Sequence variants of a minibinder against an HMA domain-containing protein

The target is an HMA domain-containing protein from Bacteroidota, represented by the sequence: MTPIIEIFQTNVDSESIAQTILTEINNLFPELVVNFDLEDCDRILRLVTPSYDFVPKVSAILVDSGYQCEVLPDDISY

The starting design is an 87-residue minibinder with the sequence: DYALLKKLSKNERRKLVQIYKKYAYGPAPIVPRDSSFEKRAEAFYRDAREQGLTKFSKKEYKQVYREIHDLYMRYRAEKRKANAANQ

Predicted complex (target, then binder):
Amino acid sequence: MTPIIEIFQTNVDSESIAQTILTEINNLFPELVVNFDLEDCDRILRLVTPSYDFVPKVSAILVDSGYQCEVLPDDISY
Amino acid sequence: DYALLKKLSKNERRKLVQIYKKYAYGPAPIVPRDSSFEKRAEAFYRDAREQGLTKFSKKEYKQVYREIHDLYMRYRAEKRKANAANQ
């Protein structure tokens, strides 16, 4: 099974908040690998997941906590 | 003008976008921190070849990496402008 990599634009701008979010995601979904790149101007969240089903679940965790979270689509128009 | 992306099938583009995300956004173990654009494009090419994507030359696959990069940078910039206009 080939793992899926998805990238989200967020507005998470604190290391402590980022760590809290990562902990919550891993508590709920221990099979996922998640990391923030807070140095990126879009505060990128990277998700490594076995299934696309986890993508909306991860974004919902951020949105329900009051943060923006928008997946980069795979099929952007030229 | 994304000329090489337009020559690829939908399935080929999906595979290459996934490889792009791995090397453009991957954590330090996948790519060393501060790796240059060229080093990431080289890693992208090697991984694409290992997955059987051999339609293009090395130079052309590195250009595909650039085309995907430019497309996402345009998308991200447009999204930031739209968000700013709504505030």

All structures and effects on binding described here are computed predictions, not experimental measurements.

The first variant, Y25L, replaces a tyrosine in the binder's second helix that rests against target Ile7 and Leu72. The binder bearing Y25L is predicted to hold the target about as well as the starting design, which remains the running best. Leu25 keeps the contact with Ile7 but no longer reaches Leu72, suggesting that a fairly large aliphatic side chain can stand in for the ring here.

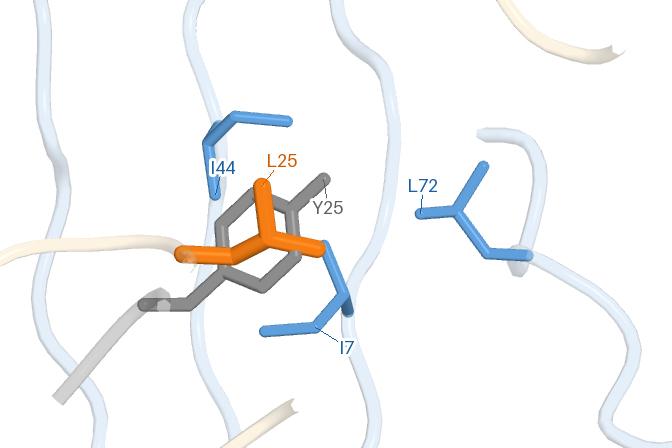
Y25L is shown near target Ile7, Ile44 and Leu72, with the old side chain in gray, the new one in orange and target residues in blue. The close-ups each come from a single predicted structure, whose polar contacts are dashed; the description keeps to bonds found in a majority of the models.

Y72M alters the fourth helix, where binder Tyr72 lies against target Leu72 and Ile76 and hydrogen bonds to the backbone of Pro73. All told, the Y72M variant is predicted to bind more strongly, and it becomes the running best. Met72 retains the nonpolar contacts without the hydrogen bond, while binder Lys21 gains contact with target Leu72 and binder Arg76 forms a backbone hydrogen bond with target Gln9. The flexible methionine may let the surrounding interface settle more closely.

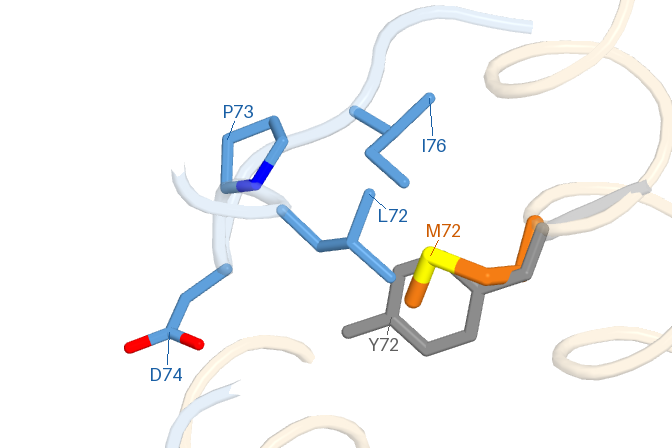
Y72M is shown with target Leu72, Pro73, Asp74 and Ile76.

Y25F removes the hydroxyl from binder Tyr25, which now touches target Ile7 and Leu72 and makes a backbone hydrogen bond with Arg46. Introduced into the running best, Y25F produces no net change in predicted binding and is not retained. Phe25 preserves these interactions and adds target Ile44, so the hydroxyl appears dispensable on this hydrophobic patch.

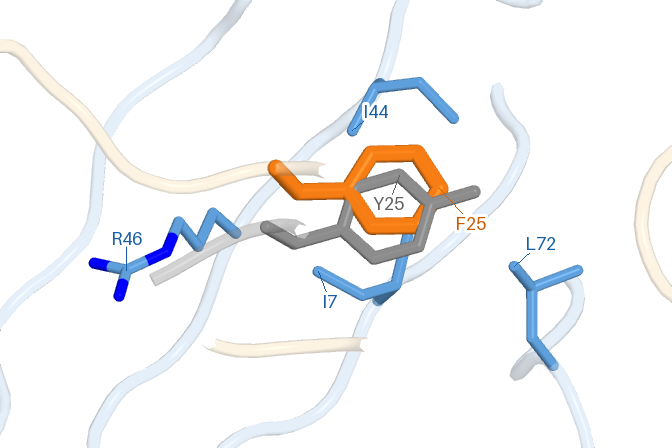
Y25F is shown with target Ile7, Ile44, Arg46 and Leu72.

K21E+R80E reverses two charges. Binder Lys21, in the second helix, forms salt bridges with target Glu6 and Asp74 and contacts Leu72, while binder Arg80, in the fourth, touches target Cys41 and pairs with Asp42. The binder bearing both mutations is expected to bind about as well as the running best, which is kept. Its modelled pose is different, however: Glu21 hydrogen bonds to target Thr2, and Glu80 has no stable partner. The tie therefore does not show that the original arrangement tolerates acidic residues at these positions.

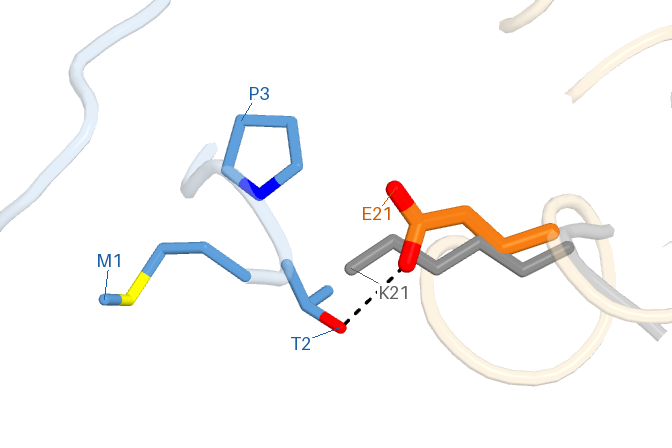
K21E is shown near target Met1, Thr2 and Pro3, with the old binder superimposed on the new pose.

Y75R+R76I changes neighbours in the fourth helix. Binder Tyr75 covers target Leu72, Pro73 and Ile76, and binder Arg76 forms salt bridges with target Asp40 and Asp42 while touching Gln9, Ile44 and Leu72. Overall, this variant is predicted to bind far more weakly and is set aside. Arg75 hydrogen bonds to the backbone of target Ser77, and the new isoleucine reaches only target Gln9 and Leu72. Loss of the salt bridges is a plausible cause, although the mutations are not separated here.

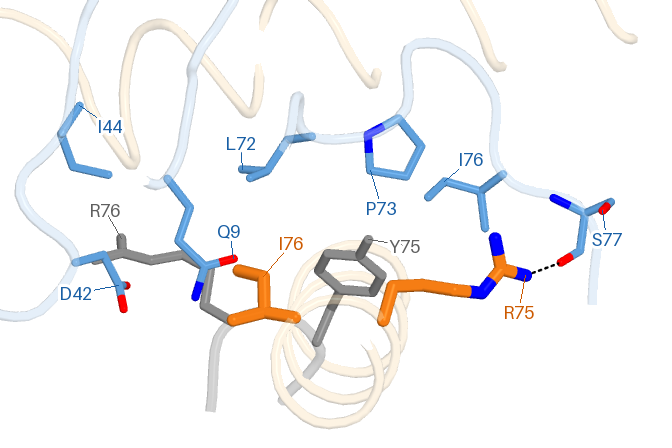
Y75R+R76I is shown with target Gln9, Asp42, Ile44, Leu72, Pro73, Ile76 and Ser77.

V17M lengthens a side chain in the binder's second helix that touches target Asp74. Placed in the running best, V17M leaves computed binding essentially unchanged and is not carried forward. Met17 extends to target Ile76 while keeping Asp74, but the added nonpolar contact apparently brings little net benefit.

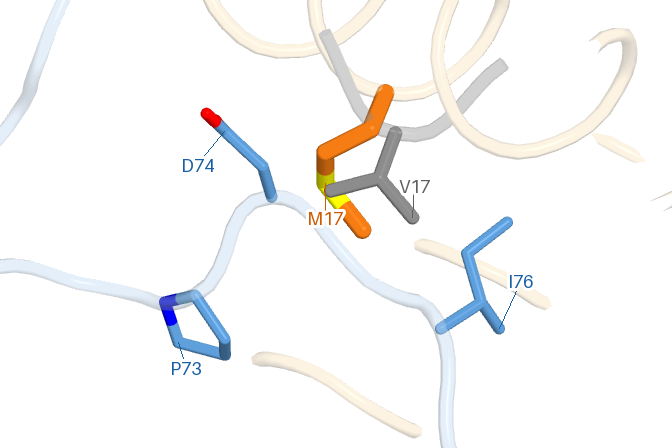
V17M is shown with target Pro73, Asp74 and Ile76.

V17R+L71F replaces the same valine together with binder Leu71, which sits in the fourth helix against target Ile76 and Tyr78. The binder bearing this pair is predicted to hold the target less well than the running best and is dropped. Arg17 gains a salt bridge with target Asp75 and a hydrogen bond to the backbone of Asp74, while Phe71 trades target Tyr78 for Pro73. Either larger side chain might fit poorly against this target loop, but the contacts do not identify which is responsible.

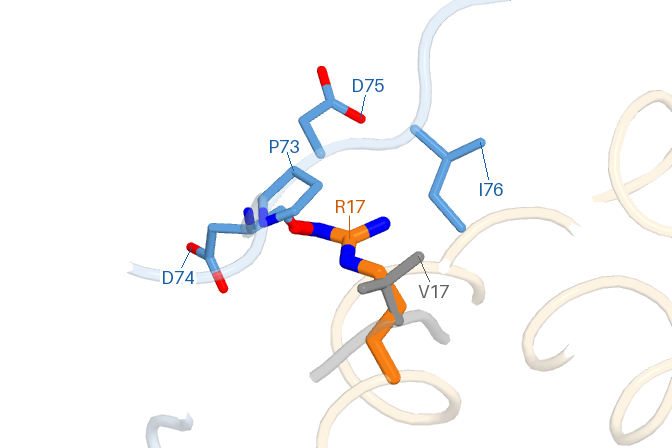
V17R is shown with target Pro73, Asp74, Asp75 and Ile76.

R76L changes only binder Arg76, the partner of target Asp40 and Asp42. On balance, the R76L variant binds more weakly in the prediction, so arginine stays. Leu76 still lies against target Gln9, Asp42 and Leu72, but the salt bridges and the backbone hydrogen bond with Gln9 disappear. Nonpolar contact alone seems unable to replace a positive charge facing this acidic loop.

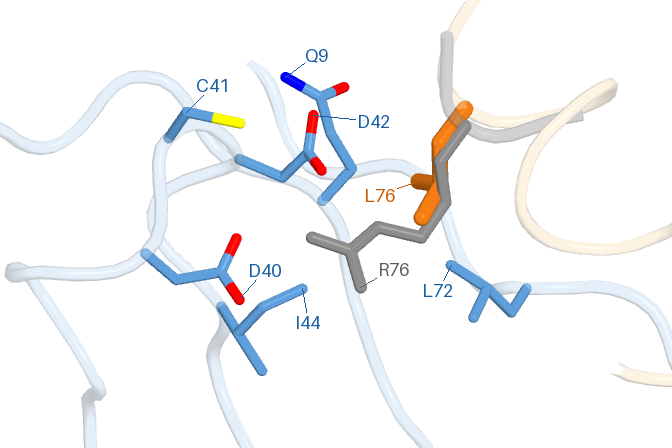
R76L is shown with target Gln9, Asp40, Cys41, Asp42, Ile44 and Leu72.

P27L+Y75E combines a mutation at binder Pro27, a loop residue touching target Arg46 and Val48, with one at binder Tyr75, which lies over target Leu72, Pro73 and Ile76. Introduced into the running best, the pair produces a predicted gain in binding, and both mutations are carried forward. Leu27 contacts target Ile5 and Arg46, whereas Glu75 only grazes target Gln9 and Pro73. Elsewhere, binder Arg13 gains a salt bridge with target Asp75. Leucine may suit the nonpolar strand surface around Ile5, but neither mutation can be credited alone.

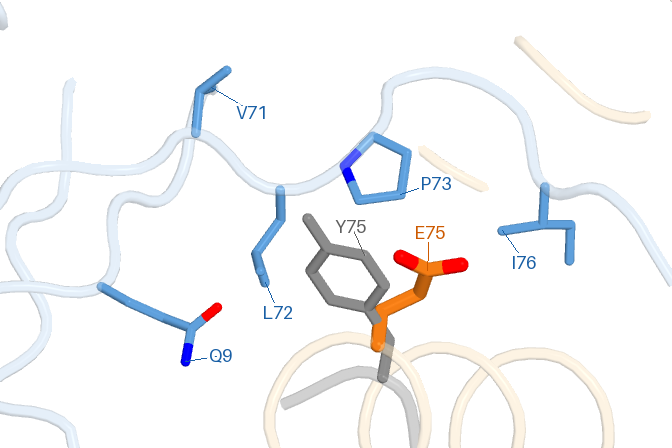
Y75E is shown with target Gln9, Val71, Leu72, Pro73 and Ile76.

R40K exchanges one basic residue for another in the binder's third helix, where Arg40 has no persistent contact with the target. The binder bearing R40K is predicted to hold the target better than the running best and takes its place. Lys40 likewise has no steady partner. Binder Arg33 gains contact with target Asp37, while binder Tyr2 and Lys6 leave target Tyr78. These distant shifts do not explain the improvement.

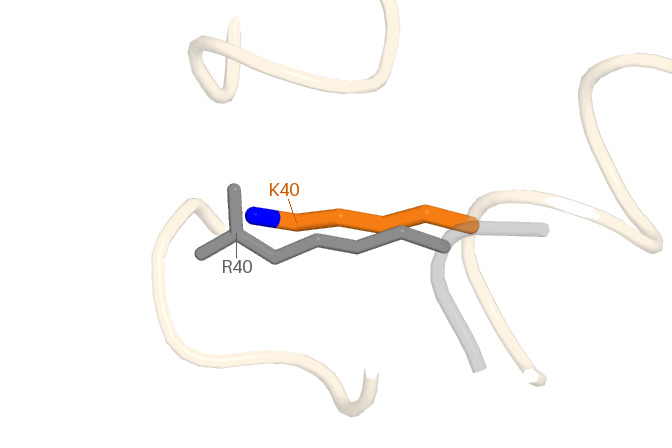
R40K is shown with no target residue close enough to be drawn.

L5I+L27W alters binder Leu5, which meets target Ile76 from the first helix, and binder Leu27, which rests on target Ile5 and Arg46. All told, this variant is expected to bind far more weakly and is discarded. The new isoleucine touches target Ile76 and Tyr78, while Trp27 keeps target Ile5 but exchanges Arg46 for Val48. Binder Tyr25 also loses target Ile44. The bulky indole may disturb the neighbouring packing, though a cost from L5I cannot be excluded.

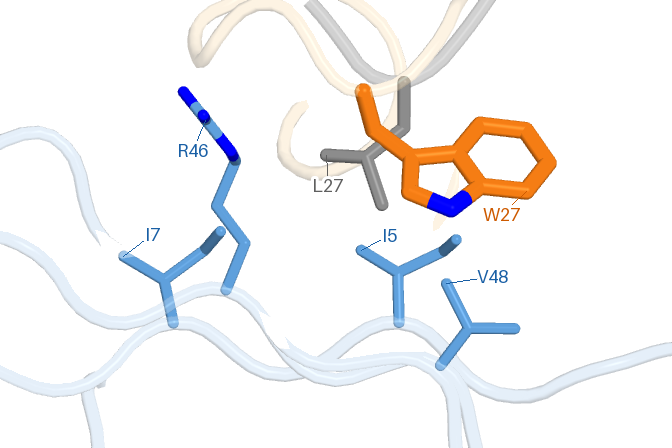
L27W is shown with target Ile5, Ile7, Arg46 and Val48.

K10N+K21H replaces two lysines in the binder's second helix. Lys10 only brushes target Asp75, whereas Lys21 lies along target Ile5 and Ile7, pairs with Glu6 and Asp74, and hydrogen bonds to the backbone of Leu72 and Pro73. Added to the running best, the pair produces a large loss in predicted binding and is not kept. Asn10 remains peripheral, and His21 retains only the isoleucine contacts. The likelier cause is K21H, since a shorter, mostly neutral histidine cannot reproduce lysine's charged interactions, but it is not tested alone.

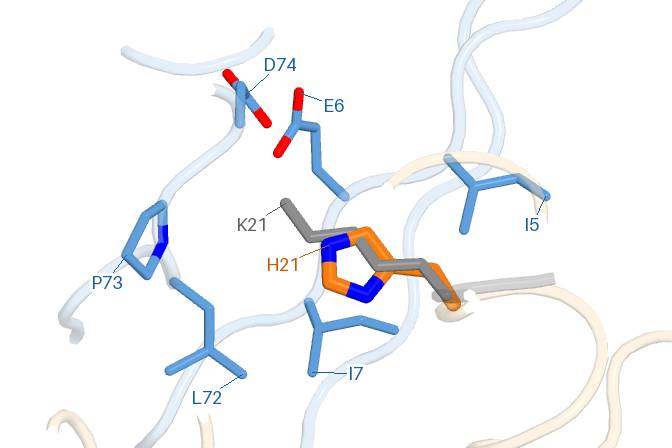
K21H is shown with target Ile5, Glu6, Ile7, Leu72, Pro73 and Asp74.

N83M lies late in the fourth helix, where binder Asn83 touches and hydrogen bonds to target Gln68. The binder bearing N83M is computed to bind about as well as the running best, which stands. Met83 loses the hydrogen bond but rests against target Thr10 and Gln68, so added packing may offset the lost polar interaction.

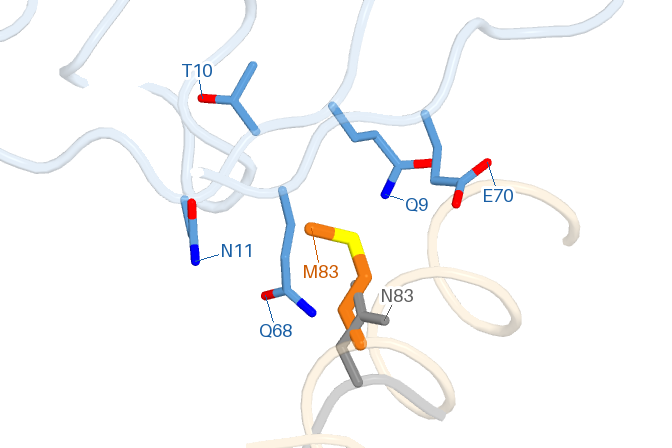
N83M is shown with target Gln9, Thr10, Asn11, Gln68 and Glu70.

Y25V shortens binder Tyr25, which by now spans target Ile7, Ile44, Arg46 and Leu72. Overall, the Y25V variant is predicted to bind far more weakly, and tyrosine is retained. Val25 reaches only Ile7 and Ile44, and binder Leu27 loses target Ile5. Leucine at position 25 also gives up Leu72 without penalty, albeit in an earlier background, so that loss is unlikely to be the whole explanation. Valine is probably too short to fill the site, and its beta branching is less suited to a helix.

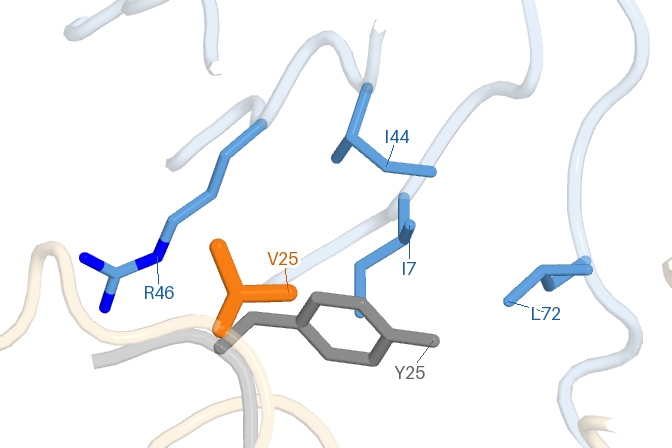
Y25V is shown with target Ile7, Ile44, Arg46 and Leu72.

L27E places an acidic residue in the binder loop where Leu27 contacts target Ile5 and Arg46. Introduced into the running best, L27E produces a large loss in modelled binding and is set aside. Glu27 forms a salt bridge with Arg46 but leaves Ile5, and binder Arg13 loses its pairing with target Asp75. The new ion pair apparently cannot repay the lost contacts and the cost of drawing a carboxylate out of water.

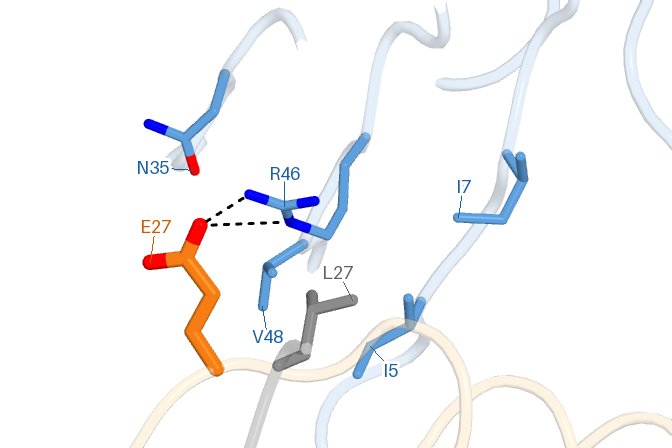
L27E is shown with target Ile5, Ile7, Asn35, Arg46 and Val48.

K22I+R76Y changes binder Lys22, which touches target Ile5 from the second helix, and binder Arg76, which engages target Gln9, Asp40, Asp42 and Leu72. The binder bearing these mutations is predicted to hold the target far less well than the running best and is not adopted. Ile22 maintains the contact with Ile5, but Tyr76 touches only Gln9. The loss is consistent with the other variants that remove the charge at position 76, although K22I may contribute.

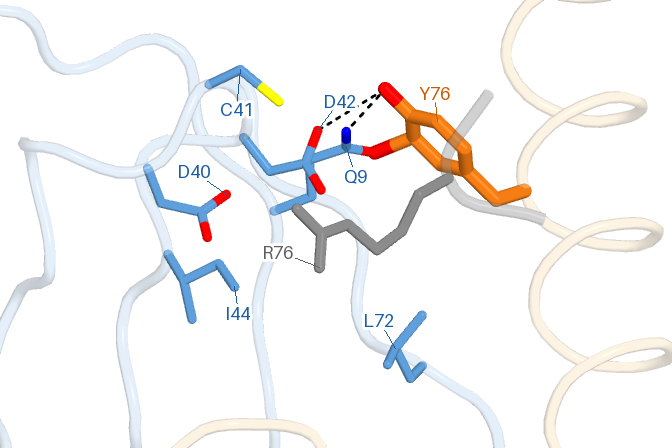
R76Y is shown with target Gln9, Asp40, Cys41, Asp42, Ile44 and Leu72.

The best design overall carries P27L+R40K+Y72M+Y75E. Its interface is modelled with confidence, and it is predicted to bind far better than the starting design. Its sequence is: DYALLKKLSKNERRKLVQIYKKYAYGLAPIVPRDSSFEKKAEAFYRDAREQGLTKFSKKEYKQVYREIHDLMMRERAEKRKANAANQ

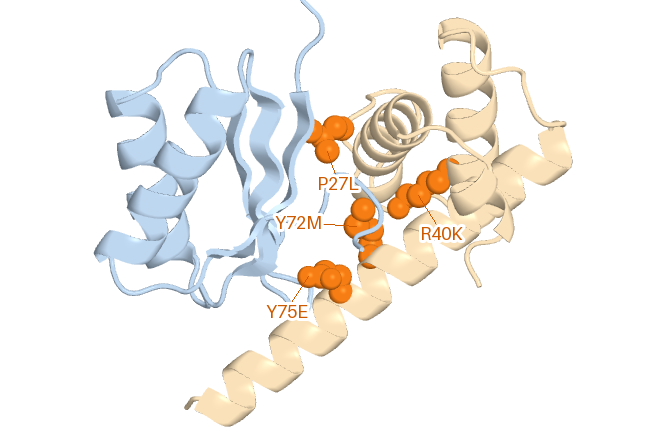
The final complex is shown with the target in pale blue, the binder in pale orange and the side chains that differ from the start as orange spheres.

Taken together, the predictions favor a binder whose second and fourth helices cover the target's hydrophobic residues and bring long, positive side chains to the acidic groups around them. Binder Arg76 pairs with target Asp40 and Asp42, and every variant replacing it is predicted to bind more weakly. Binder Lys21 appears to serve target Glu6 and Asp74 similarly, although that evidence comes from paired mutations, and one pair ties in a different pose. Position 25 calls for a sizeable hydrophobic side chain over target Ile7, with tyrosine, phenylalanine and leucine comparable where tested, and methionine is preferred to tyrosine at position 72, against target Leu72. Binder Leu27 and Glu75 are favored as a pair, and Lys40 is favored without an evident structural reason.

The predictions argue against uncharged residues at binder position 76, valine at 25 and glutamate at 27 and, less certainly, against histidine at 21, tryptophan at 27 and the V17R+L71F pair. They give no reward for the longer reach of methionine at 17 or 83, and they do not favor a new salt bridge that comes at the expense of existing hydrophobic packing.